Mutating a minibinder against carbamate kinase

Target, carbamate kinase (possibly only part of the protein): MAKIVVALGGNALGNTPEEQREIVKKTAKGLVDIVAKGHKLVICHGNGPQVGMINLGFSLASKIDKTISQIPFPECVSMSQGYIAYHLQQALQ

Starting design, a 91-residue minibinder: GKFYHGFGIIFLYDFDEDFEKAFRELADVFSVIRDREKLKEKFREIFSKLKDDVKFLSDDDGKIDELSLSEFVEVMADIFLDAYNFFEKYQ

Predicted starting complex, target first:
């Protein structure tokens, strides 16, 4: 059993949530054998482009439709981290 | 999983105290050290404290590559600096 730390580089994450979801699924498939062998795994990832896209999208939408609020960066960070973690957990089950 | 401001760290299993301490120190560095070489030096310090049975990997389009500590530190610095630059652009 080994302890493994994996870094996901920013260039590998794509620009859209759909691209990001597919990239995360590819990463999880590459890691399945490591998890199946009982190795301990930590995944480190950036989320700058994802956070920025979420923030920009709501900022633009709020200018067009007053029922849509701007979403502050901390909330956008939580949104991106949440869905990335969800996809990784599902792919590794 | 645990989440840190500006980047994400996901623990799939429980880790010992040394690992958790190292990743807490990593989170404490975020937005404090912005110089690339100082970041790399700090990351090297943090990760060198881990035991010899630790392996560092990176993912490139689904291909998992094993990295030396020096190579891993470069990737980690890229992650932090990209986050810093991105958030500065939108503040």
């Amino acid at each position: 059993m080994a302890k493994i730390v994996v870094a996901l580089g920013g260039n590998a994450l794509g620009n859209t949530p759909e691209e990001q979801r597919e990239i995360v699924k590819k990463t999880a498939k590459g890691l399945v054998d490591i998890v199946a062998k009982g190795h301990k795994l930590v995944i480190c990832h950036g989320n700058g482009p994802q956070v920025g896209m979420i923030n920009l999208g709501f900022s633009l939408a709020s200018k067009i439709d007053k029922t849509i609020s701007q979403i502050p960066f901390p909330e956008c960070v939580s949104m991106s981290q949440g869905y990335i973690a969800y996809h990784l957990q599902q792919a590794l089950q | 999983g645990k989440f840190y401001h500006g980047f994400g760290i996901i623990f799939l299993y429980d880790f010992d105290e040394d690992f958790e301490k190292a990743f807490r120190e990593l989170a404490d560095v975020f937005s404090v050290i912005r110089d690339r070489e100082k970041l790399k030096e700090k990351f090297r310090e943090i990760f060198s404290k881990l035991k010899d049975d630790v392996k560092f990997l990176s993912d490139d389009d689904g291909k998992i590559d094993e990295l030396s500590l020096s190579e891993f530190v470069e990737v980690m610095a890229d992650i932090f600096l990209d986050a810093y630059n991105f958030f500065e652009k939108y503040q």

The site comprised two target strands, Lys3 to Leu8 and Lys40 to Gly46, with their neighboring loops and helices. The binder's first strand paired with target Leu41 to His45 and its second with target Lys3 to Ala7, while its third helix lay against target Gly48 to Gly52 and Phe73. All structures and outcomes here came from computation, and none was measured.

Each candidate was built on the best design so far, the incumbent, and compared with it. Residues below are the binder's unless labelled as the target's.

Candidate 1, p.Phe72Ile with p.Phe87Tyr, was predicted to bind about as well as the starting design, which stayed the incumbent. In the third helix, the smaller Ile72 kept target Ala7 but lost Val5, and Tyr87 kept target Phe73 but lost Val51. Somewhat reduced packing appeared tolerable here.

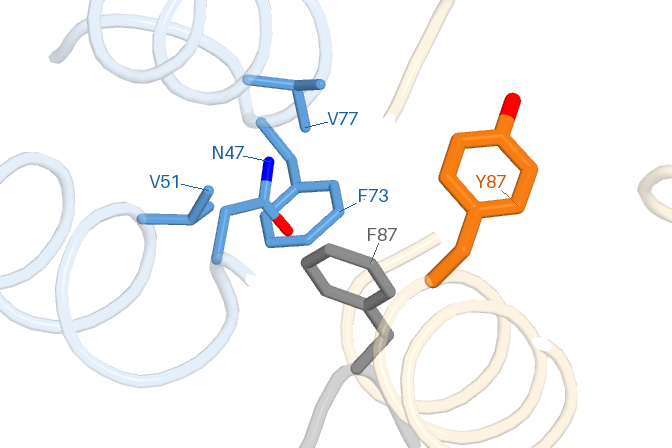
The p.Phe87Tyr mutation near target Asn47, Val51, Phe73 and Val77, with the old side chain gray, the new one orange and target residues blue. In every panel, a dashed line is a polar contact in that particular model; the text counts only contacts that most of the models share.

Candidate 2, p.Phe7Tyr with p.Asp59Ser, left predicted binding essentially unchanged and was set aside. Position 7 lost its backbone hydrogen bond to target Gln81. In the loop after the second strand, Ser59 still hydrogen-bonded to target Thr27, as a hydroxyl can, but no longer paired with target Ala7.

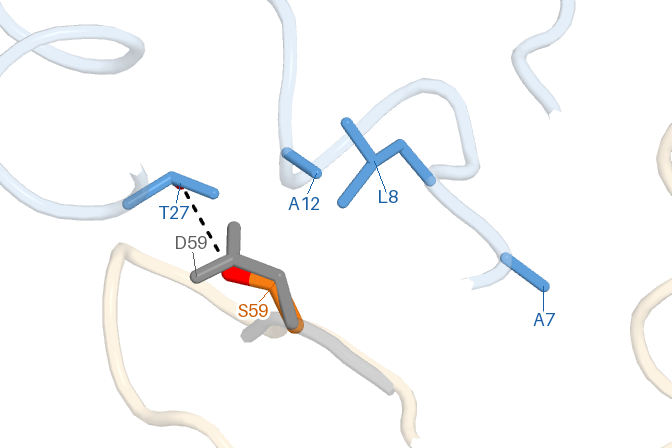
The p.Asp59Ser mutation beside target Ala7, Leu8, Ala12 and Thr27.

Candidate 3, p.Phe3Ile with p.Asp61Trp, tied with the incumbent in silico and was not kept. Loop residue 3 stopped packing on target Gln81 and Gly82, while the large Trp61 ring reached target Asn11 and Ile23. Gain and loss may have cancelled.

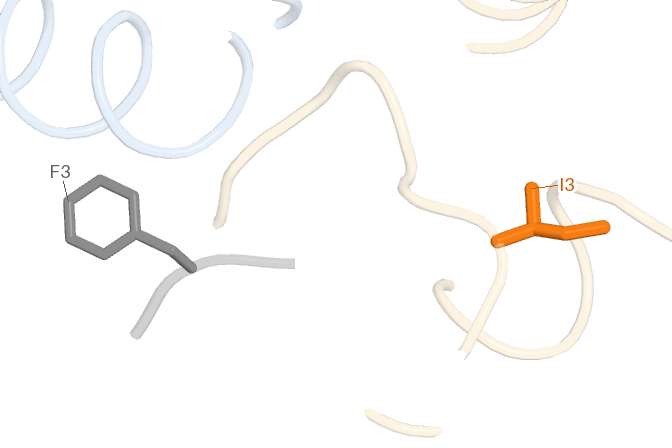
The p.Phe3Ile mutation, with the old binder laid onto the new pose and no target residue near enough to draw.

Candidate 4, p.Lys55Val with p.Val75Leu, made no clear difference to predicted binding, so the incumbent remained. Val55 retained the backbone bonds to target Lys3 and Val5, which need no particular side chain. The longer Leu75 reached target Ala7 without evident benefit.

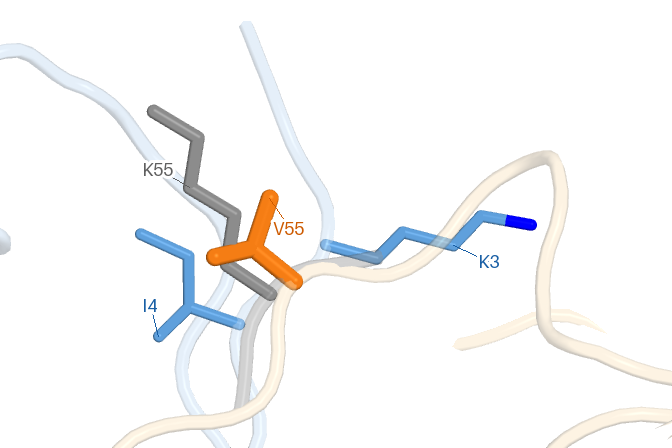
The p.Lys55Val mutation beside target Lys3 and Ile4.

Candidate 5, p.Tyr13Ile with p.Phe15Trp, performed like the incumbent in silico and was dropped. Residue 13 moved from target Val35 and Lys40 to Leu41 and Leu92, and Trp15 lost most of the phenylalanine's packing. The first strand slid by one residue, letting Ile9 and Phe11 take over the pairing with target His45 and Ile43, which may have compensated.

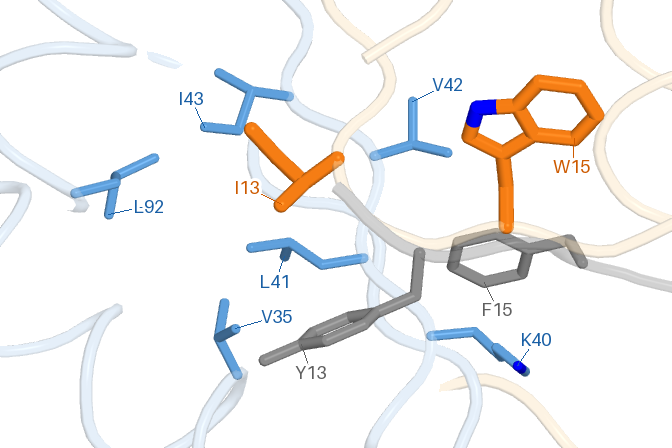
The p.Tyr13Ile and p.Phe15Trp mutations near target Val35, Lys40 to Ile43 and Leu92, with the old binder laid onto the new pose.

Candidate 6, combining p.Lys2Pro, p.Ile10Thr and p.Phe87Tyr, was predicted to bind more tightly and became the incumbent. Position 2 had no stable contact before or after. Thr10, branched and suited to strands like isoleucine, kept its backbone pairing with target Ile43 but gave up packing on His45, Ala85 and Leu88. Tyr87 again held only target Phe73. A new salt bridge from Asp16 to target Lys40 may have helped, but the mutated residues' own contacts did not explain the gain.

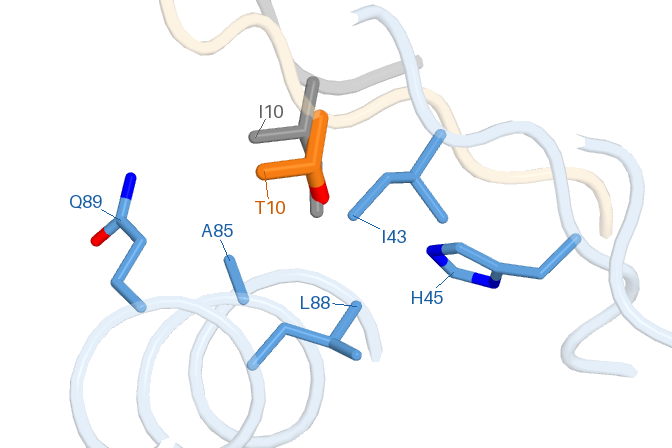
The p.Ile10Thr mutation near target Ile43, His45, Ala85, Leu88 and Gln89.

Candidate 7, p.Leu57Phe with p.Phe72Ser, was predicted to bind more weakly and was discarded. Phe57 kept its strand pairing and target Ile4 but lost Val6. Small, polar Ser72 lost both target Val5 and Ala7, whereas isoleucine had earlier held Ala7. Uncovering this nonpolar patch was a plausible cause, though neither mutation was tested alone.

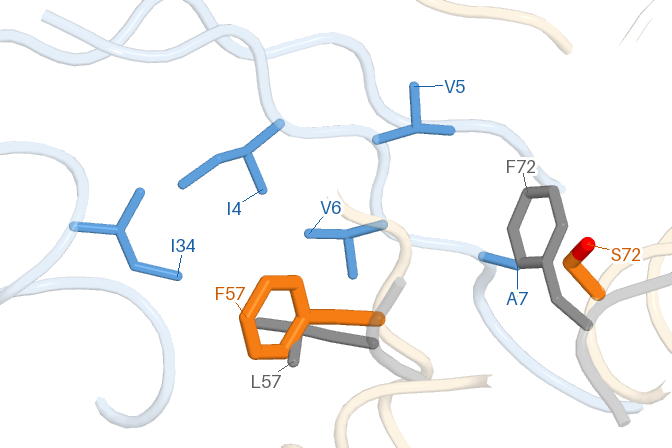
The p.Leu57Phe and p.Phe72Ser mutations near target Ile4 to Ala7 and Ile34.

Candidate 8, p.Gly8Asp with p.Asp59Glu, had little effect on predicted binding and was not adopted. Asp8 lost the backbone pairing with target His45. The longer Glu59 preserved its pairing and packing but dropped the hydrogen bond to target Thr27, suggesting that this bond was dispensable.

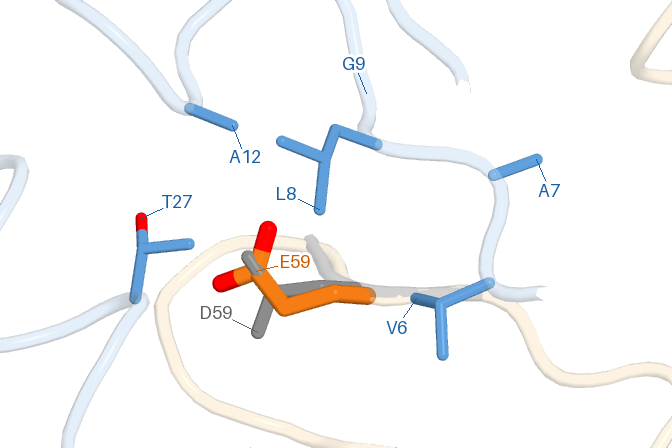
The p.Asp59Glu mutation beside target Val6 to Gly9, Ala12 and Thr27.

Candidate 9, p.Leu12Met with p.Leu57His, matched the incumbent in silico without replacing it. Flexible, nonpolar Met12 kept target Leu41 and also reached Leu92. His57 reproduced leucine's packing on target Ile4 and Val6, although Asp16 lost its salt bridge to target Lys40.

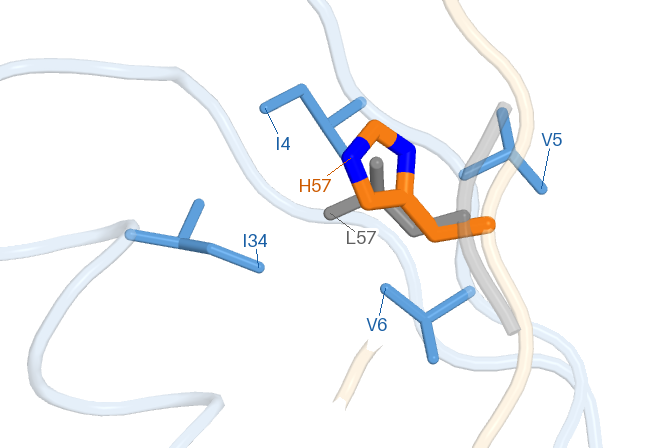
The p.Leu57His mutation beside target Ile4, Val5, Val6 and Ile34.

Candidate 10, p.Leu57Phe with p.Ala83Ser, outperformed the incumbent in silico and took its place. This time Phe57 retained all of leucine's contacts. In the third helix, Ala83 had made no stable contact, whereas Ser83 hydrogen-bonded to the backbone of target Asn47 and Gly48. A short hydroxyl suits such exposed backbone and may have contributed, as may new backbone bonds from Gly8 and Thr10.

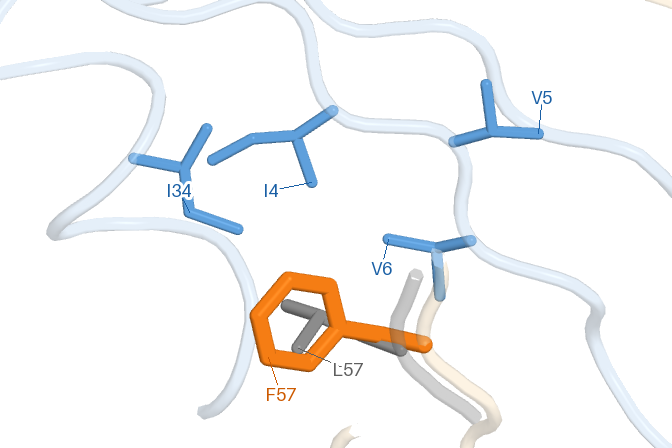
The p.Leu57Phe mutation beside target Ile4, Val5, Val6 and Ile34.

Candidate 11, carrying p.Gly8Thr, p.Tyr13Gly and p.Phe57Leu, was predicted to bind much as before and was set aside. Thr8 shifted its backbone pairing from target Asn47 to His45 while still hydrogen-bonding to Asn47, and Gly13 lost target Val42. Leu57 made the same contacts as phenylalanine, hinting that the ring had not driven the previous gain.

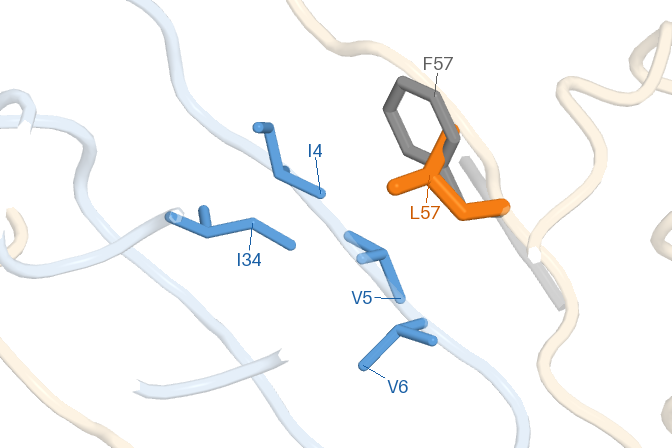
The p.Phe57Leu mutation beside target Ile4, Val5, Val6 and Ile34.

Candidate 12, p.Asp53Ile with p.Phe86Glu, was predicted to strengthen binding, and both mutations were carried forward. Asp53 had only grazed target Lys3, while Ile53 packed on target Val5, placing a nonpolar, strand-favoring residue against a nonpolar neighbor. Glu86 still packed on target Gly48 and Pro49, so an aromatic ring appeared unnecessary there.

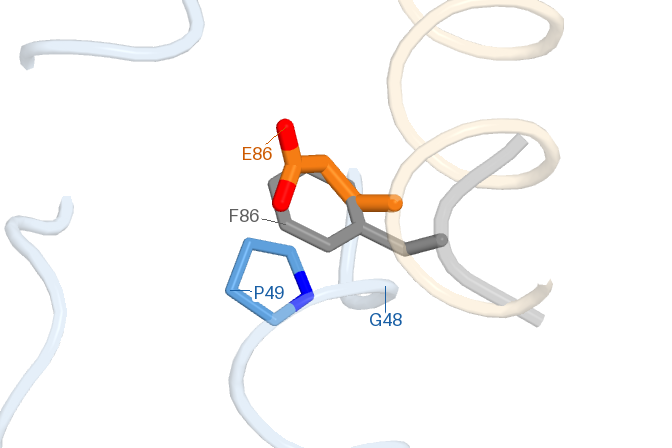
The p.Phe86Glu mutation beside target Gly48 and Pro49.

Candidate 13, p.Phe11Tyr with p.Lys55Leu, was predicted to bind more tightly and became the incumbent. Tyr11 packed on target Val42 as phenylalanine had. Lys55 had scarcely reached target Val5, but Leu55 packed on it, as now did Phe47. Better burial of that valine was a plausible reason. Valine at 55 had brought no gain earlier, but in a different background, with only backbone contacts.

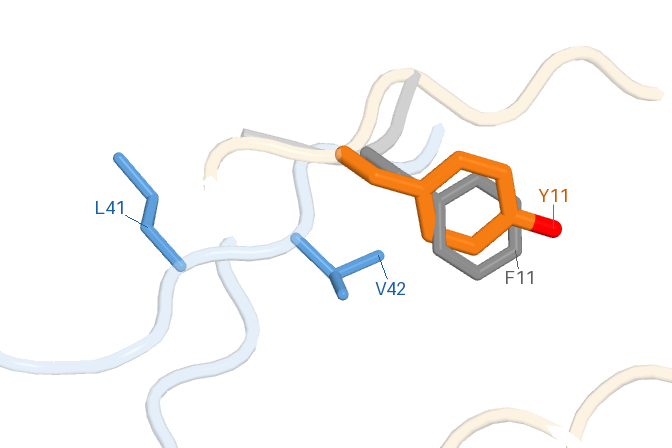
The p.Phe11Tyr mutation beside target Leu41 and Val42.

Candidate 14, combining p.Leu12Gln, p.Lys51Ala and p.Met76Arg, underperformed in silico and was rejected. Gln12 kept its backbone pairing but lost leucine's packing on target Leu41, Gln89 and Leu92. Position 51 remained peripheral, and Arg76 brought a charge against target Cys44. Since methionine had been tolerated at 12, polarity there may have hurt, though the arginine could also have been responsible.

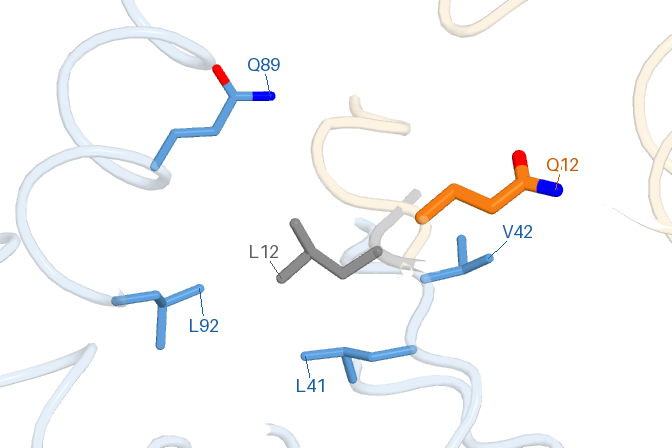
The p.Leu12Gln mutation near target Leu41, Val42, Gln89 and Leu92.

Candidate 15, p.Ser58Phe with p.Ser83Gln, was predicted to weaken binding and was not kept. The second strand's register had shifted by now, leaving position 58 paired with target Ala7 and Gly9. Phe58 kept that pairing and added packing on target Leu8, Ala12, Thr27 and Gly30. The longer Gln83 still bonded to target Gly48 but lost Asn47. That loss, or crowding by the new ring, may have outweighed the extra contact.

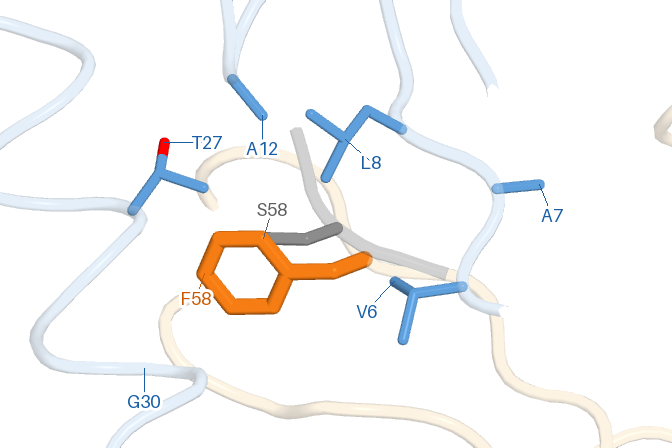
The p.Ser58Phe mutation near target Val6 to Leu8, Ala12, Thr27 and Gly30.

Candidate 16, with p.Gly6Phe, p.Ile33Val and p.Leu50Ile, outperformed the incumbent in silico and replaced it. Loop residue Gly6 had only brushed the target, whereas Phe6 paired with the backbone of target Asn47 and packed on target Phe73. Phe3 also gained target Phe73, Pro74 and Val77. Val33 made no stable contact and Ile50 hardly any, so this aromatic cluster was the likeliest explanation, although it was not isolated.

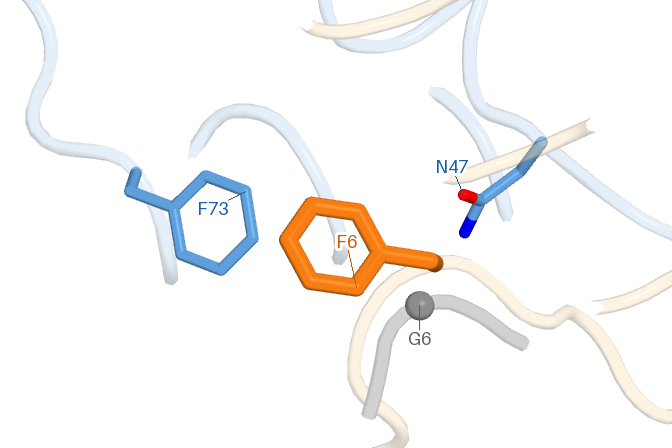
The p.Gly6Phe mutation beside target Asn47 and Phe73.

Candidate 17, with p.Phe15Ala, p.Phe56Gly and p.Ile64Asp, was predicted to bind more weakly, and the incumbent stood. Position 15 was marginal either way. Gly56 kept its backbone pairing but lost packing on target Ile4, Val6 and Ile34, and charged Asp64 lost isoleucine's packing on target Val6 and Leu31. Stripping this hydrophobic face probably caused the decline.

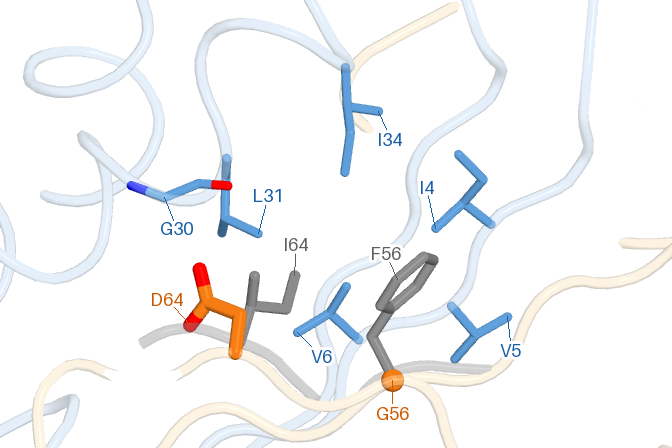
The p.Phe56Gly and p.Ile64Asp mutations near target Ile4 to Val6, Gly30, Leu31 and Ile34.

The best design was candidate 16, which accumulated the mutations of candidates 6, 10, 12 and 13 along with its own. It far outperformed the starting design in silico, and its interface was modelled with confidence.

Final sequence: GPFYHFFGITYLYDFDEDFEKAFRELADVFSVVRDREKLKEKFREIFSKIKDIVLFFSDDDGKIDELSLSEFVEVMADIFLDSYNEYEKYQ

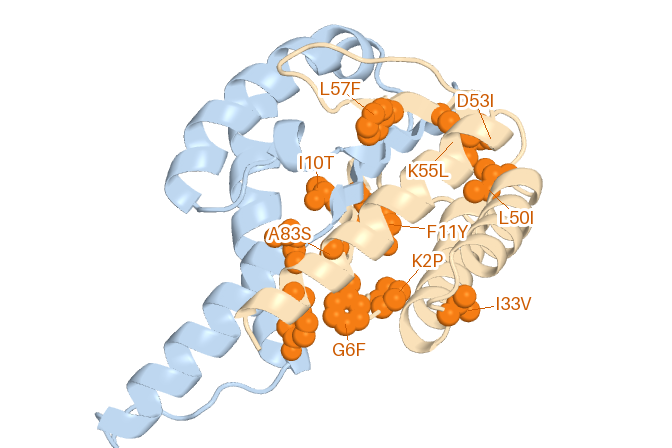
The final complex, with the target pale blue, the binder pale orange and side chains differing from the start as orange spheres.

Overall, the predictions favored a binder that paired with both target strands, through Gly8, Thr10 and Leu12 on one side and Asp52, Val54, Phe56 and Ser58 on the other, and covered their nonpolar faces. That meant hydrophobic side chains at 53, 55 and 72 over target Val5, at 56 and 64 against target Val6, and at 12 against target Leu41. They also favored aromatics at 3, 6 and 87 around target Phe73, and a small hydrogen-bonding residue at 83 beside target Asn47 and Gly48. Acidic Asp16 and Asp18 complemented the target's nearby lysines, while positions 57 and 59 tolerated variety.

The changes to avoid, with the caveat that each was tested alongside others, were polar residues at 12, 64 or 72, glycine at 56, arginine at 76, and larger replacements for the serines at 58 and 83.